# Shaping an antibody Fv against a HicB-like antitoxin

The target is a bacterial HicB-like antitoxin domain-containing protein: MKDSARYIKIVEWNQEDQCFVGQCPGIIGPCCHGDNETEVYDELCRIVEEWLEIAKKENKKLPPPTIGKNIAKQLTKSA

The starting Fv, numbered sequentially along each chain: VH: EVQLQQSGAELVKPGASVKLSCTASGFDIIDHAMHWVKQRPEQGLEWIGRIVPRFGDTKYDPKFQGKATITADTSSNTAYLQLSSLTSEDTAVYYCARLYEDTYWGQGTTLTVSS VL: DIVLTQSQKFMSTSVGDRVSVTCKASQNIYNDLAWYQQKPGQSPKALIYSATNRQSGVPDRFTGSGSGTDFTLTISNVQSEDLAEYFCQQSDQLPFTFGGGTKLEIK

Co-folded model of the target and the binder:
Amino acid sequence: MKDSARYIKIVEWNQEDQCFVGQCPGIIGPCCHGDNETEVYDELCRIVEEWLEIAKKENKKLPPPTIGKNIAKQLTKSA
Amino acid sequence: EVQLQQSGAELVKPGASVKLSCTASGFDIIDHAMHWVKQRPEQGLEWIGRIVPRFGDTKYDPKFQGKATITADTSSNTAYLQLSSLTSEDTAVYYCARLYEDTYWGQGTTLTVSS
Amino acid sequence: DIVLTQSQKFMSTSVGDRVSVTCKASQNIYNDLAWYQQKPGQSPKALIYSATNRQSGVPDRFTGSGSGTDFTLTISNVQSEDLAEYFCQQSDQLPFTFGGGTKLEIK
Repeated sequence: MKDSARYIKIVEWNQEDQCFVGQCPGIIGPCCHGDNETEVYDELCRIVEEWLEIAKKENKKLPPPTIGKNIAKQLTKSA
Repeated sequence: EVQLQQSGAELVKPGASVKLSCTASGFDIIDHAMHWVKQRPEQGLEWIGRIVPRFGDTKYDPKFQGKATITADTSSNTAYLQLSSLTSEDTAVYYCARLYEDTYWGQGTTLTVSS
Repeated sequence: DIVLTQSQKFMSTSVGDRVSVTCKASQNIYNDLAWYQQKPGQSPKALIYSATNRQSGVPDRFTGSGSGTDFTLTISNVQSEDLAEYFCQQSDQLPFTFGGGTKLEIK
């Protein structure tokens, strides 16, 4: 399993910007945008992979994984 | 505290270009879409376009495509509106604004296009 | 483009009264509507955002209501300084559009 798969990627409509915006918590904040949701997700995947490659080349400790926390269920529960 | 300070009034000749500025204080424009709006007494408020400074992404009302160019410089916290091939129809007050949730308007810049 | 219609171009009222300014959208814009006040020679001043939320510093006599296509700005206990033009604006989708305005006169 690739290291990039251990990090939840978020693409959502940004109402203020009037476009989709992609980010990856723990790795990089808002870093890509566009009018096509799937293209933004593809770009986000590339950015996260590049970020991790650079971090490994520099022998940096990778951020904690963000997967496995049942995030989808948490979003559907009211606070 | 949030303020949008616009450049001063402009008197220009037809056919020329002009570049208006809008400097923000109290927030970083990299975090917000920045809009430009034209106002004439008989035409009301007309949305020109917006920039997302983080990405440099611009969108325009079709009526202003080719007329207006919106740019931003995040290091100076300033948005710009350039208007080209000026005619008397471009004589107006121009506002910069943040137009999402709490909203803020600049004081306006009067542009007069006169022979 | 989303058309915003303010059917009353001109309204007259008295100090202490309650007045309502309406704005109708040509399609559902959810709660993505703002209200502005503009006095002669001044820039627009924000009153309400997201249809019902009062901007900081705006007196509580200004109230926004509605959702979807029908929106209302209500001014209770009208004061003489409320003499102005009032505009609605939608932020649901580009191009952002404005209502034609309602001029409020205070007797």

All structures and binding outcomes here are computed predictions, with no measurements behind them.

## CDR-H3 and the target's Gln15–Glu16 loop

Step 1 changes VH Tyr100 to Asp, removing a CDR-H3 ring that lies against target Gln15 and Glu16. The edit is predicted to diminish binding greatly, and the starting design remains the incumbent, the best design so far. The variant cannot be placed reliably on the target. A likely reason is that Asp gives up the broad aromatic surface while bringing a negative charge close to target Glu16.

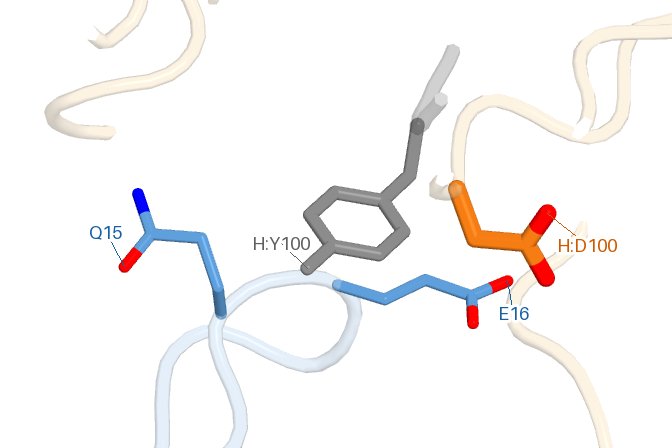
VH Tyr100 to Asp, with the old side chain in gray, the new one in orange, and target Gln15 and Glu16 in blue. The close-ups each come from a single predicted structure, whose polar contacts are dashed; the text counts only contacts that most of the models share.

Step 2 combines VH Asp57 to Glu, VL Asp32 to Ser and VL Ser91 to Thr. VH Asp57 rests against target His33 and hydrogen-bonds to it, VL Asp32 grazes target Gln15, and the backbone of VL Ser91 bonds to that same glutamine. The result is a poorer predicted binder and is set aside. Both VL positions keep their contacts, while VH Glu57 touches target His33 without the hydrogen bond. The longer acid may fit that bond badly, though its effect is not isolated.

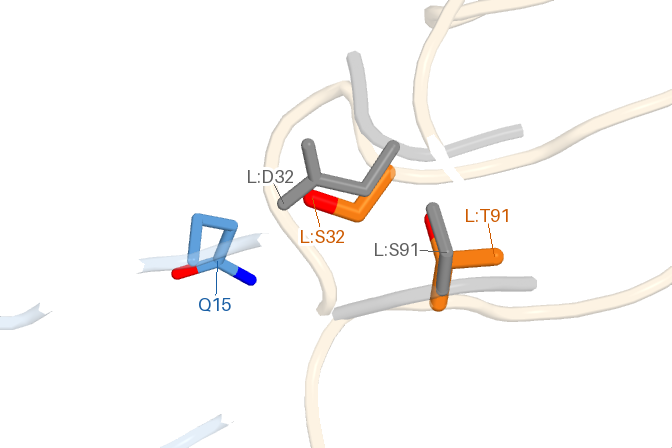
VL Ser91 to Thr and VL Asp32 to Ser, beside target Gln15.

## CDR-H2 and the surface around target Pro30

Step 3 changes VH Arg54 to Tyr, at a CDR-H2 position that leans on target Pro30. This is predicted to boost binding, and the variant becomes the incumbent. Tyrosine preserves the contact and adds a hydrogen bond to the proline's backbone. Aromatic rings sit well against proline, so the gain plausibly comes from a fairly rigid side chain that offers both a flat face and a well-placed hydroxyl.

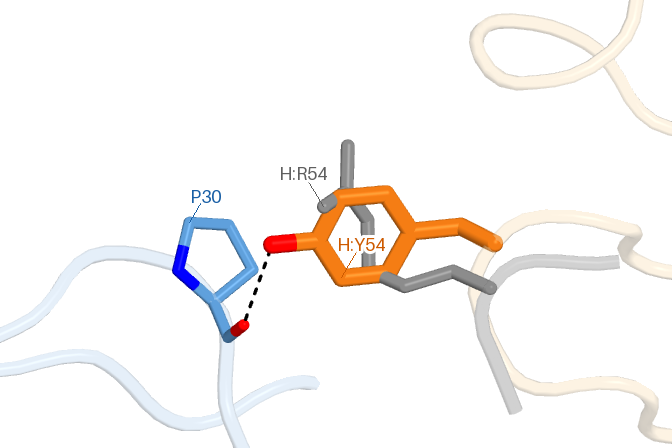
VH Arg54 to Tyr, beside target Pro30.

Step 4 makes three edits: VH Tyr54 to Gly, VH Phe55 to Leu and VH Tyr100 to Gly. In the incumbent, VH Tyr54 engages target Pro30, VH Phe55 spreads over target Val21, Pro30, Cys31, Cys32 and His33, and VH Tyr100 covers target Gln15 and Glu16. The variant is a far poorer predicted binder and is dropped. No dependable bound structure emerges. Losing three rings probably removes much of the packing surface, and the glycines may loosen their loops, but the loss cannot be divided among the edits.

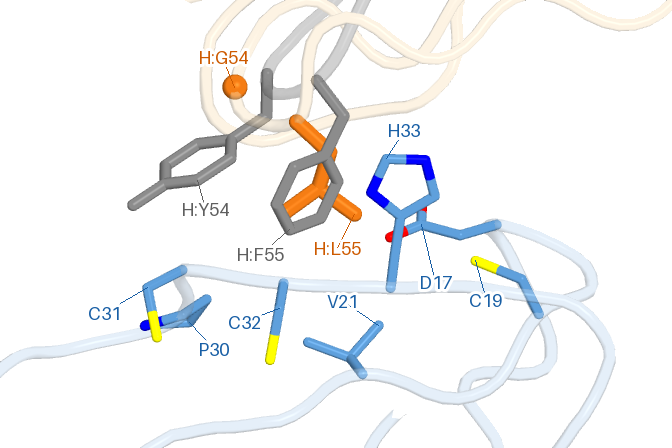
VH Phe55 to Leu and VH Tyr54 to Gly, with target residues including Val21 and Pro30 through His33.

## CDR-H1 and the target's acidic pair

Step 5 brings together VH Ala33 to Ser, VH Asp102 to Glu and VL Ile29 to Val. VH Ala33, in CDR-H1, touches target Glu16 and bonds to it through its own backbone; the other two residues have no lasting contact with the target. A better predicted binder results, and all three edits pass into the incumbent. VH Ser33 retains alanine's contacts and adds hydrogen bonds to target Asp17 and the backbone of target Glu16. A small hydroxyl donor suits this acidic loop and is a plausible source of the gain, although the other edits may contribute.

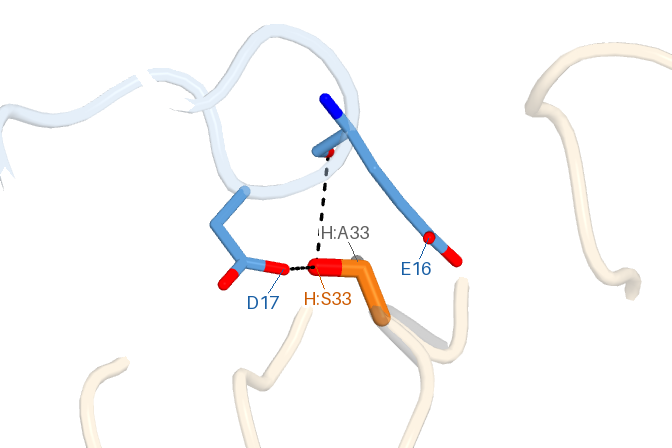
VH Ala33 to Ser, beside target Glu16 and Asp17.

Step 6 changes VH Ser33 to Tyr, VH Tyr54 to Phe and VL Ser91 to Ala. The VH serine bonds to target Glu16 and Asp17, the tyrosine to the backbone of target Pro30, and the VL serine's backbone to target Gln15. Together the edits are predicted to diminish binding sharply, so the incumbent stands. The new contacts are unknown because the modelled complex is uncertain. A large ring at VH position 33 may crowd the acidic loop, and VH Phe54 has no hydroxyl to offer target Pro30.

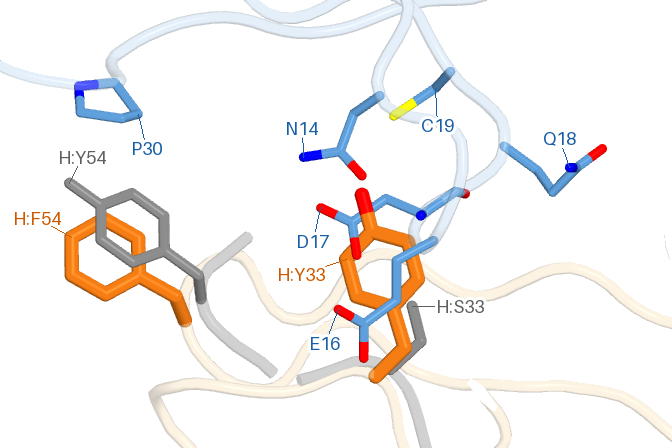
VH Ser33 to Tyr and VH Tyr54 to Phe, laid onto the incumbent's pose near target Glu16, Asp17 and Pro30.

## The target's Cys31–His33 strand and nearby loops

Step 7 changes only VH Phe55 to Leu, replacing the ring that spans target Val21 and Pro30 through His33. This is a much poorer predicted binder and is not kept. Leucine holds on to target His33 alone, and the neighbouring VH Tyr54 trades its hydrogen bond to target Pro30 for one to target Asp17. Hydrophobicity alone seems insufficient: the shape of phenylalanine probably both covers the patch and helps position its neighbour.

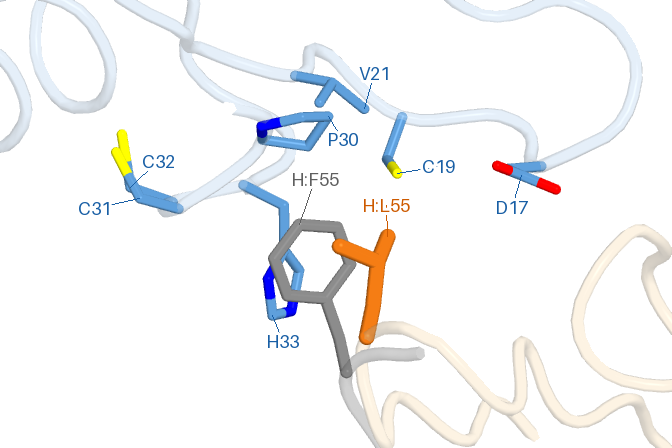
VH Phe55 to Leu, with target residues including Asp17, Val21 and Pro30 through His33.

Step 8 pairs VH Ser33 to Ile with VH Tyr54 to Glu. The serine hydrogen-bonds to target Glu16 and Asp17, and the tyrosine sits on target Pro30 and bonds to its backbone. The pair is predicted to diminish binding severely, leaving the incumbent unchanged. Without a trustworthy pose, the explanation rests on chemistry. Isoleucine is bulkier than serine and lacks its hydroxyl, while charged glutamate has neither a ring nor a donor for a backbone carbonyl. Either edit, or both, could be responsible.

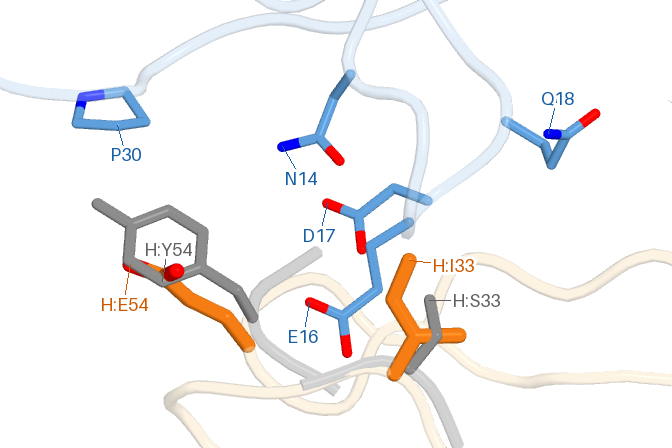
VH Ser33 to Ile and VH Tyr54 to Glu, superimposed on the incumbent's pose near target Glu16, Asp17 and Pro30.

## The VL loops and the target's glutamines

Step 9 changes VL Asp32 to Tyr in CDR-L1 and VL Gln93 to Tyr in CDR-L3. The old residues only brush target Gln15 and Gln18, respectively. This variant is a better predicted binder and takes over as the incumbent. VL Tyr32 now lies against target Gln15, and VL Tyr93 reaches target Trp13. The larger rings appear to turn marginal contacts into useful packing, though neither is tested alone.

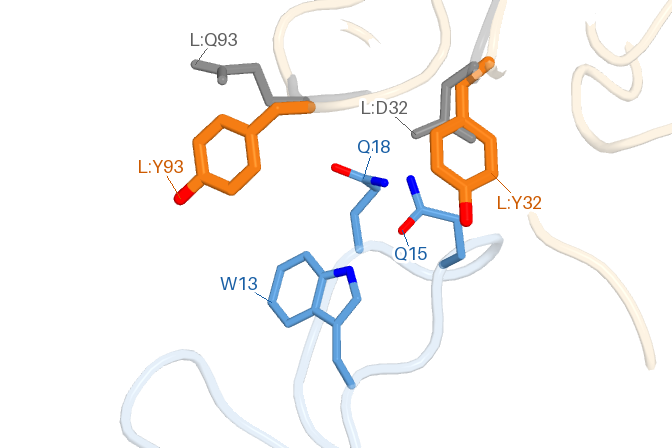
VL Gln93 to Tyr and VL Asp32 to Tyr, with target Trp13, Gln15 and Gln18.

## Polar and aromatic contacts of CDR-H1 and CDR-H2

Step 10 changes VH Arg50 to His, VH Phe55 to Tyr and VH Lys59 to His. The arginine bonds to the backbone of target Asp17, and the phenylalanine covers the patch around target Cys31. The lysine bonds to the backbone of target Gln18 and forms a salt bridge with target Asp35. The combination is predicted to diminish binding greatly and is discarded. Both histidines make only glancing contact, VH Tyr55 retains just target His33, and VH Tyr54 loses hold of target Pro30. Histidine, shorter and mostly neutral, probably cannot stand in for the long cations, and the added hydroxyl may fit the phenylalanine site poorly.

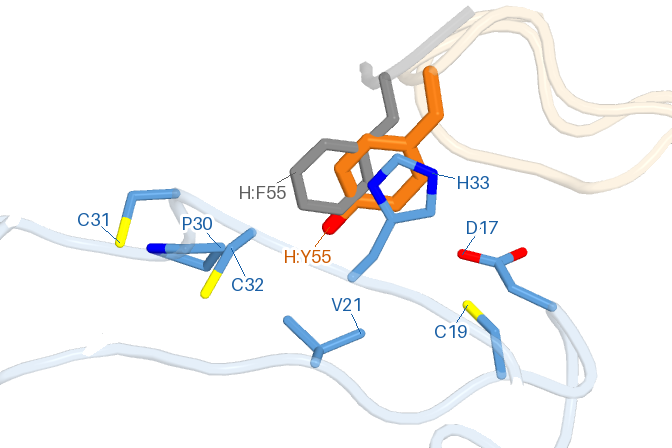
VH Phe55 to Tyr, with target residues including Val21 and Pro30 through His33.

Step 11 combines VH His32 to Tyr with VH Val52 to Asn. The histidine touches and hydrogen-bonds to target Glu16, while the valine rests against target Asp17. The outcome is a far poorer predicted binder, and neither edit is kept. The variant has no well-defined placement, so contacts cannot explain the loss. Tyrosine may be too long to reproduce the histidine's bond, and asparagine may pack less well than valine.

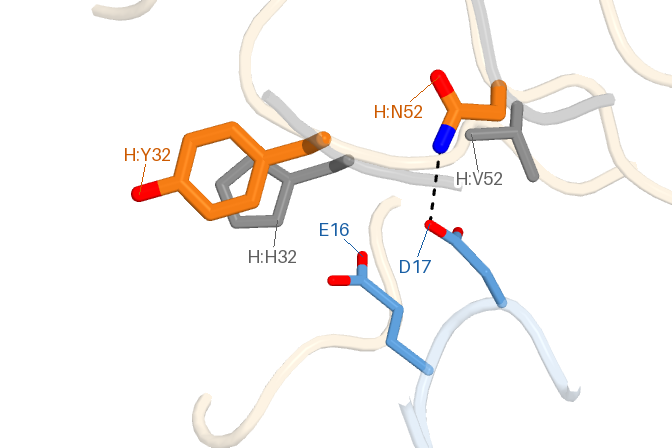
VH Val52 to Asn and VH His32 to Tyr, beside target Glu16 and Asp17.

## The VH tyrosines at target Glu16 and Pro30

Step 12 changes VH Tyr54 to Phe and VH Tyr100 to Arg. The former tyrosine contacts target Pro30 and bonds to its backbone; the latter lies across target Gln15 and Glu16. These edits are predicted to diminish binding by a wide margin, and the incumbent stays. VH Phe54 still touches target Pro30 but loses the hydrogen bond, and VH Phe55 slips off that proline. VH Arg100 contacts target Glu16 and forms a salt bridge with it, but leaves target Gln15. Losses at both sites probably outweigh the new charge pair.

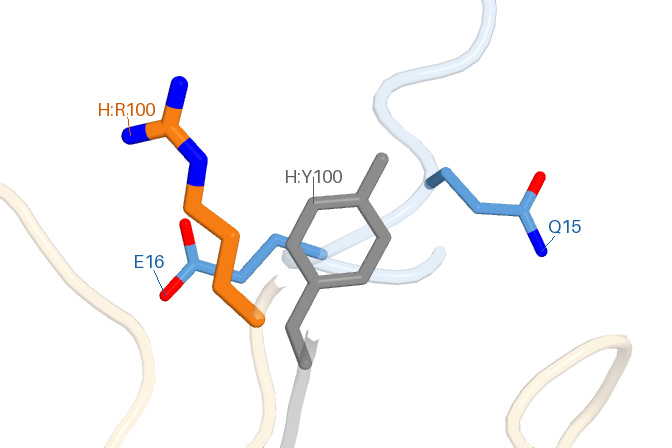
VH Tyr100 to Arg in step 12, beside target Gln15 and Glu16.

Step 13 makes the VH Tyr100 to Arg edit alone, again replacing the ring over target Gln15 and Glu16. It gives a poorer predicted binder than the incumbent and is not adopted. Arginine again gains the salt bridge to target Glu16 and gives up target Gln15. Positive charge seems better tolerated here than the aspartate of step 1, yet neither replaces the ring's packing. The loss is also smaller than in step 12, which suggests that the VH Tyr54 hydroxyl matters, at least alongside VH Arg100.

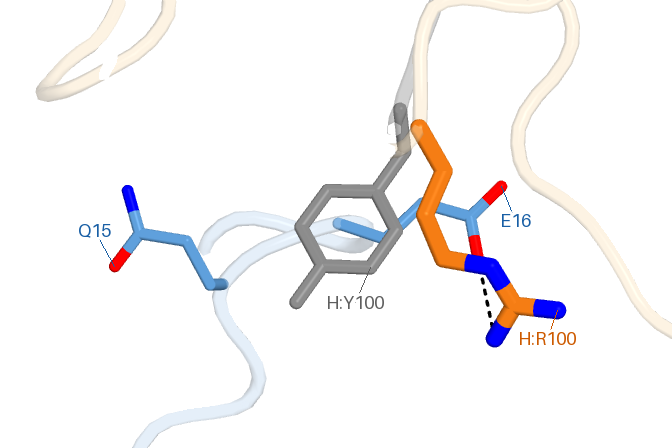
VH Tyr100 to Arg in step 13, beside target Gln15 and Glu16.

## Hydrogen bonds along target Gln15–Gln18

Step 14 pairs VH Arg50 to Asn with VL Tyr32 to Ser. The arginine reaches the backbone of target Asp17, and the tyrosine lies against target Gln15. The edits are predicted to diminish binding, so the incumbent holds. VH Asn50 makes no stable contact, VL Ser32 only skims target Gln15, and VH Asp57 loses its hydrogen bond to target His33. Both replacements are probably too short for the original contacts, though their separate costs are unknown.

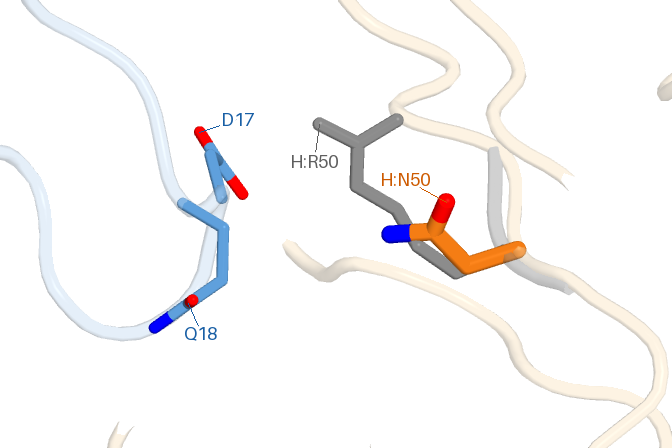
VH Arg50 to Asn, with target Asp17 and Gln18.

Step 15 changes VL Asp92 to Asn, at a CDR-L3 position whose backbone hydrogen-bonds to target Gln15 and Gln18. Predicted binding is essentially unchanged, and the incumbent is retained. Asparagine makes the same bonds, presumably because main-chain contacts depend little on a swap between similarly shaped side chains.

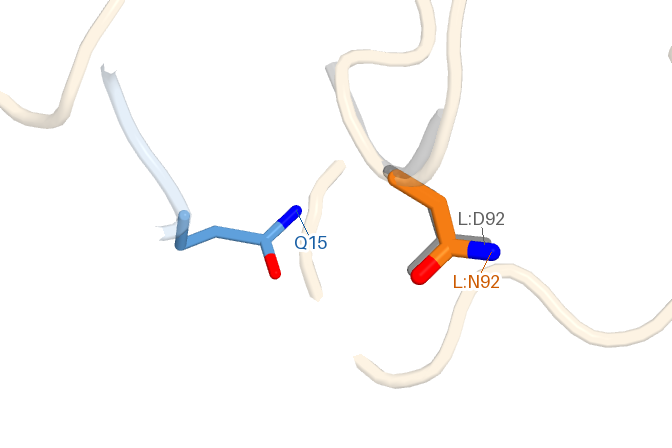
VL Asp92 to Asn, beside target Gln15.

## The interface as a whole

The best design is the incumbent from step 9, a far better predicted binder than the start, with a confidently modelled interface. In VH it carries Ala33 to Ser, Arg54 to Tyr and Asp102 to Glu; in VL, Ile29 to Val, Asp32 to Tyr and Gln93 to Tyr.

Its sequence: VH: EVQLQQSGAELVKPGASVKLSCTASGFDIIDHSMHWVKQRPEQGLEWIGRIVPYFGDTKYDPKFQGKATITADTSSNTAYLQLSSLTSEDTAVYYCARLYEETYWGQGTTLTVSS VL: DIVLTQSQKFMSTSVGDRVSVTCKASQNVYNYLAWYQQKPGQSPKALIYSATNRQSGVPDRFTGSGSGTDFTLTISNVQSEDLAEYFCQQSDYLPFTFGGGTKLEIK

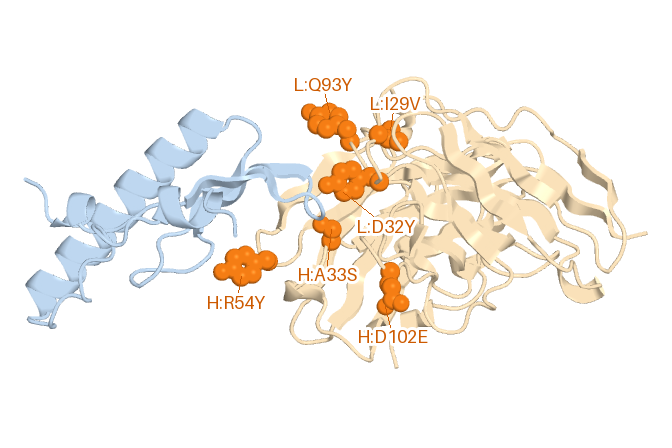
The final complex, with the target in pale blue, the binder in pale orange and the side chains that differ from the start as orange spheres.

The predictions favor a binder that surrounds the target's Gln15–Gln18 segment with hydrogen bonds and covers the Pro30–His33 surface with aromatic rings. On that surface, VH position 55 prefers phenylalanine, and VH position 54 prefers tyrosine with its hydroxyl. VH Asp57 supplies a short acidic partner for target His33.

At target Glu16 and Asp17, the favored set is VH His32, a small hydroxyl-bearing VH Ser33, a compact VH Val52 and the ring of VH Tyr100. The long cations VH Arg50 and VH Lys59 reach the target backbone, and the lysine also pairs with target Asp35. In VL, tyrosines at positions 32 and 93 are favored as a pair, covering target Gln15 and Trp13. VL positions 91, 92 and 94 bond through their backbones, with Asn tolerated at 92, while VL Leu94 and Phe96 lie against target Gln18.

The clearest edits to avoid are leucine at VH position 55 and a charged residue in place of VH Tyr100, even one that makes a salt bridge. On the less direct evidence of combined edits, the predictions also disfavor bulk at VH position 33, shorter side chains at VH positions 50 and 59, and disturbing VH His32 and Val52 together.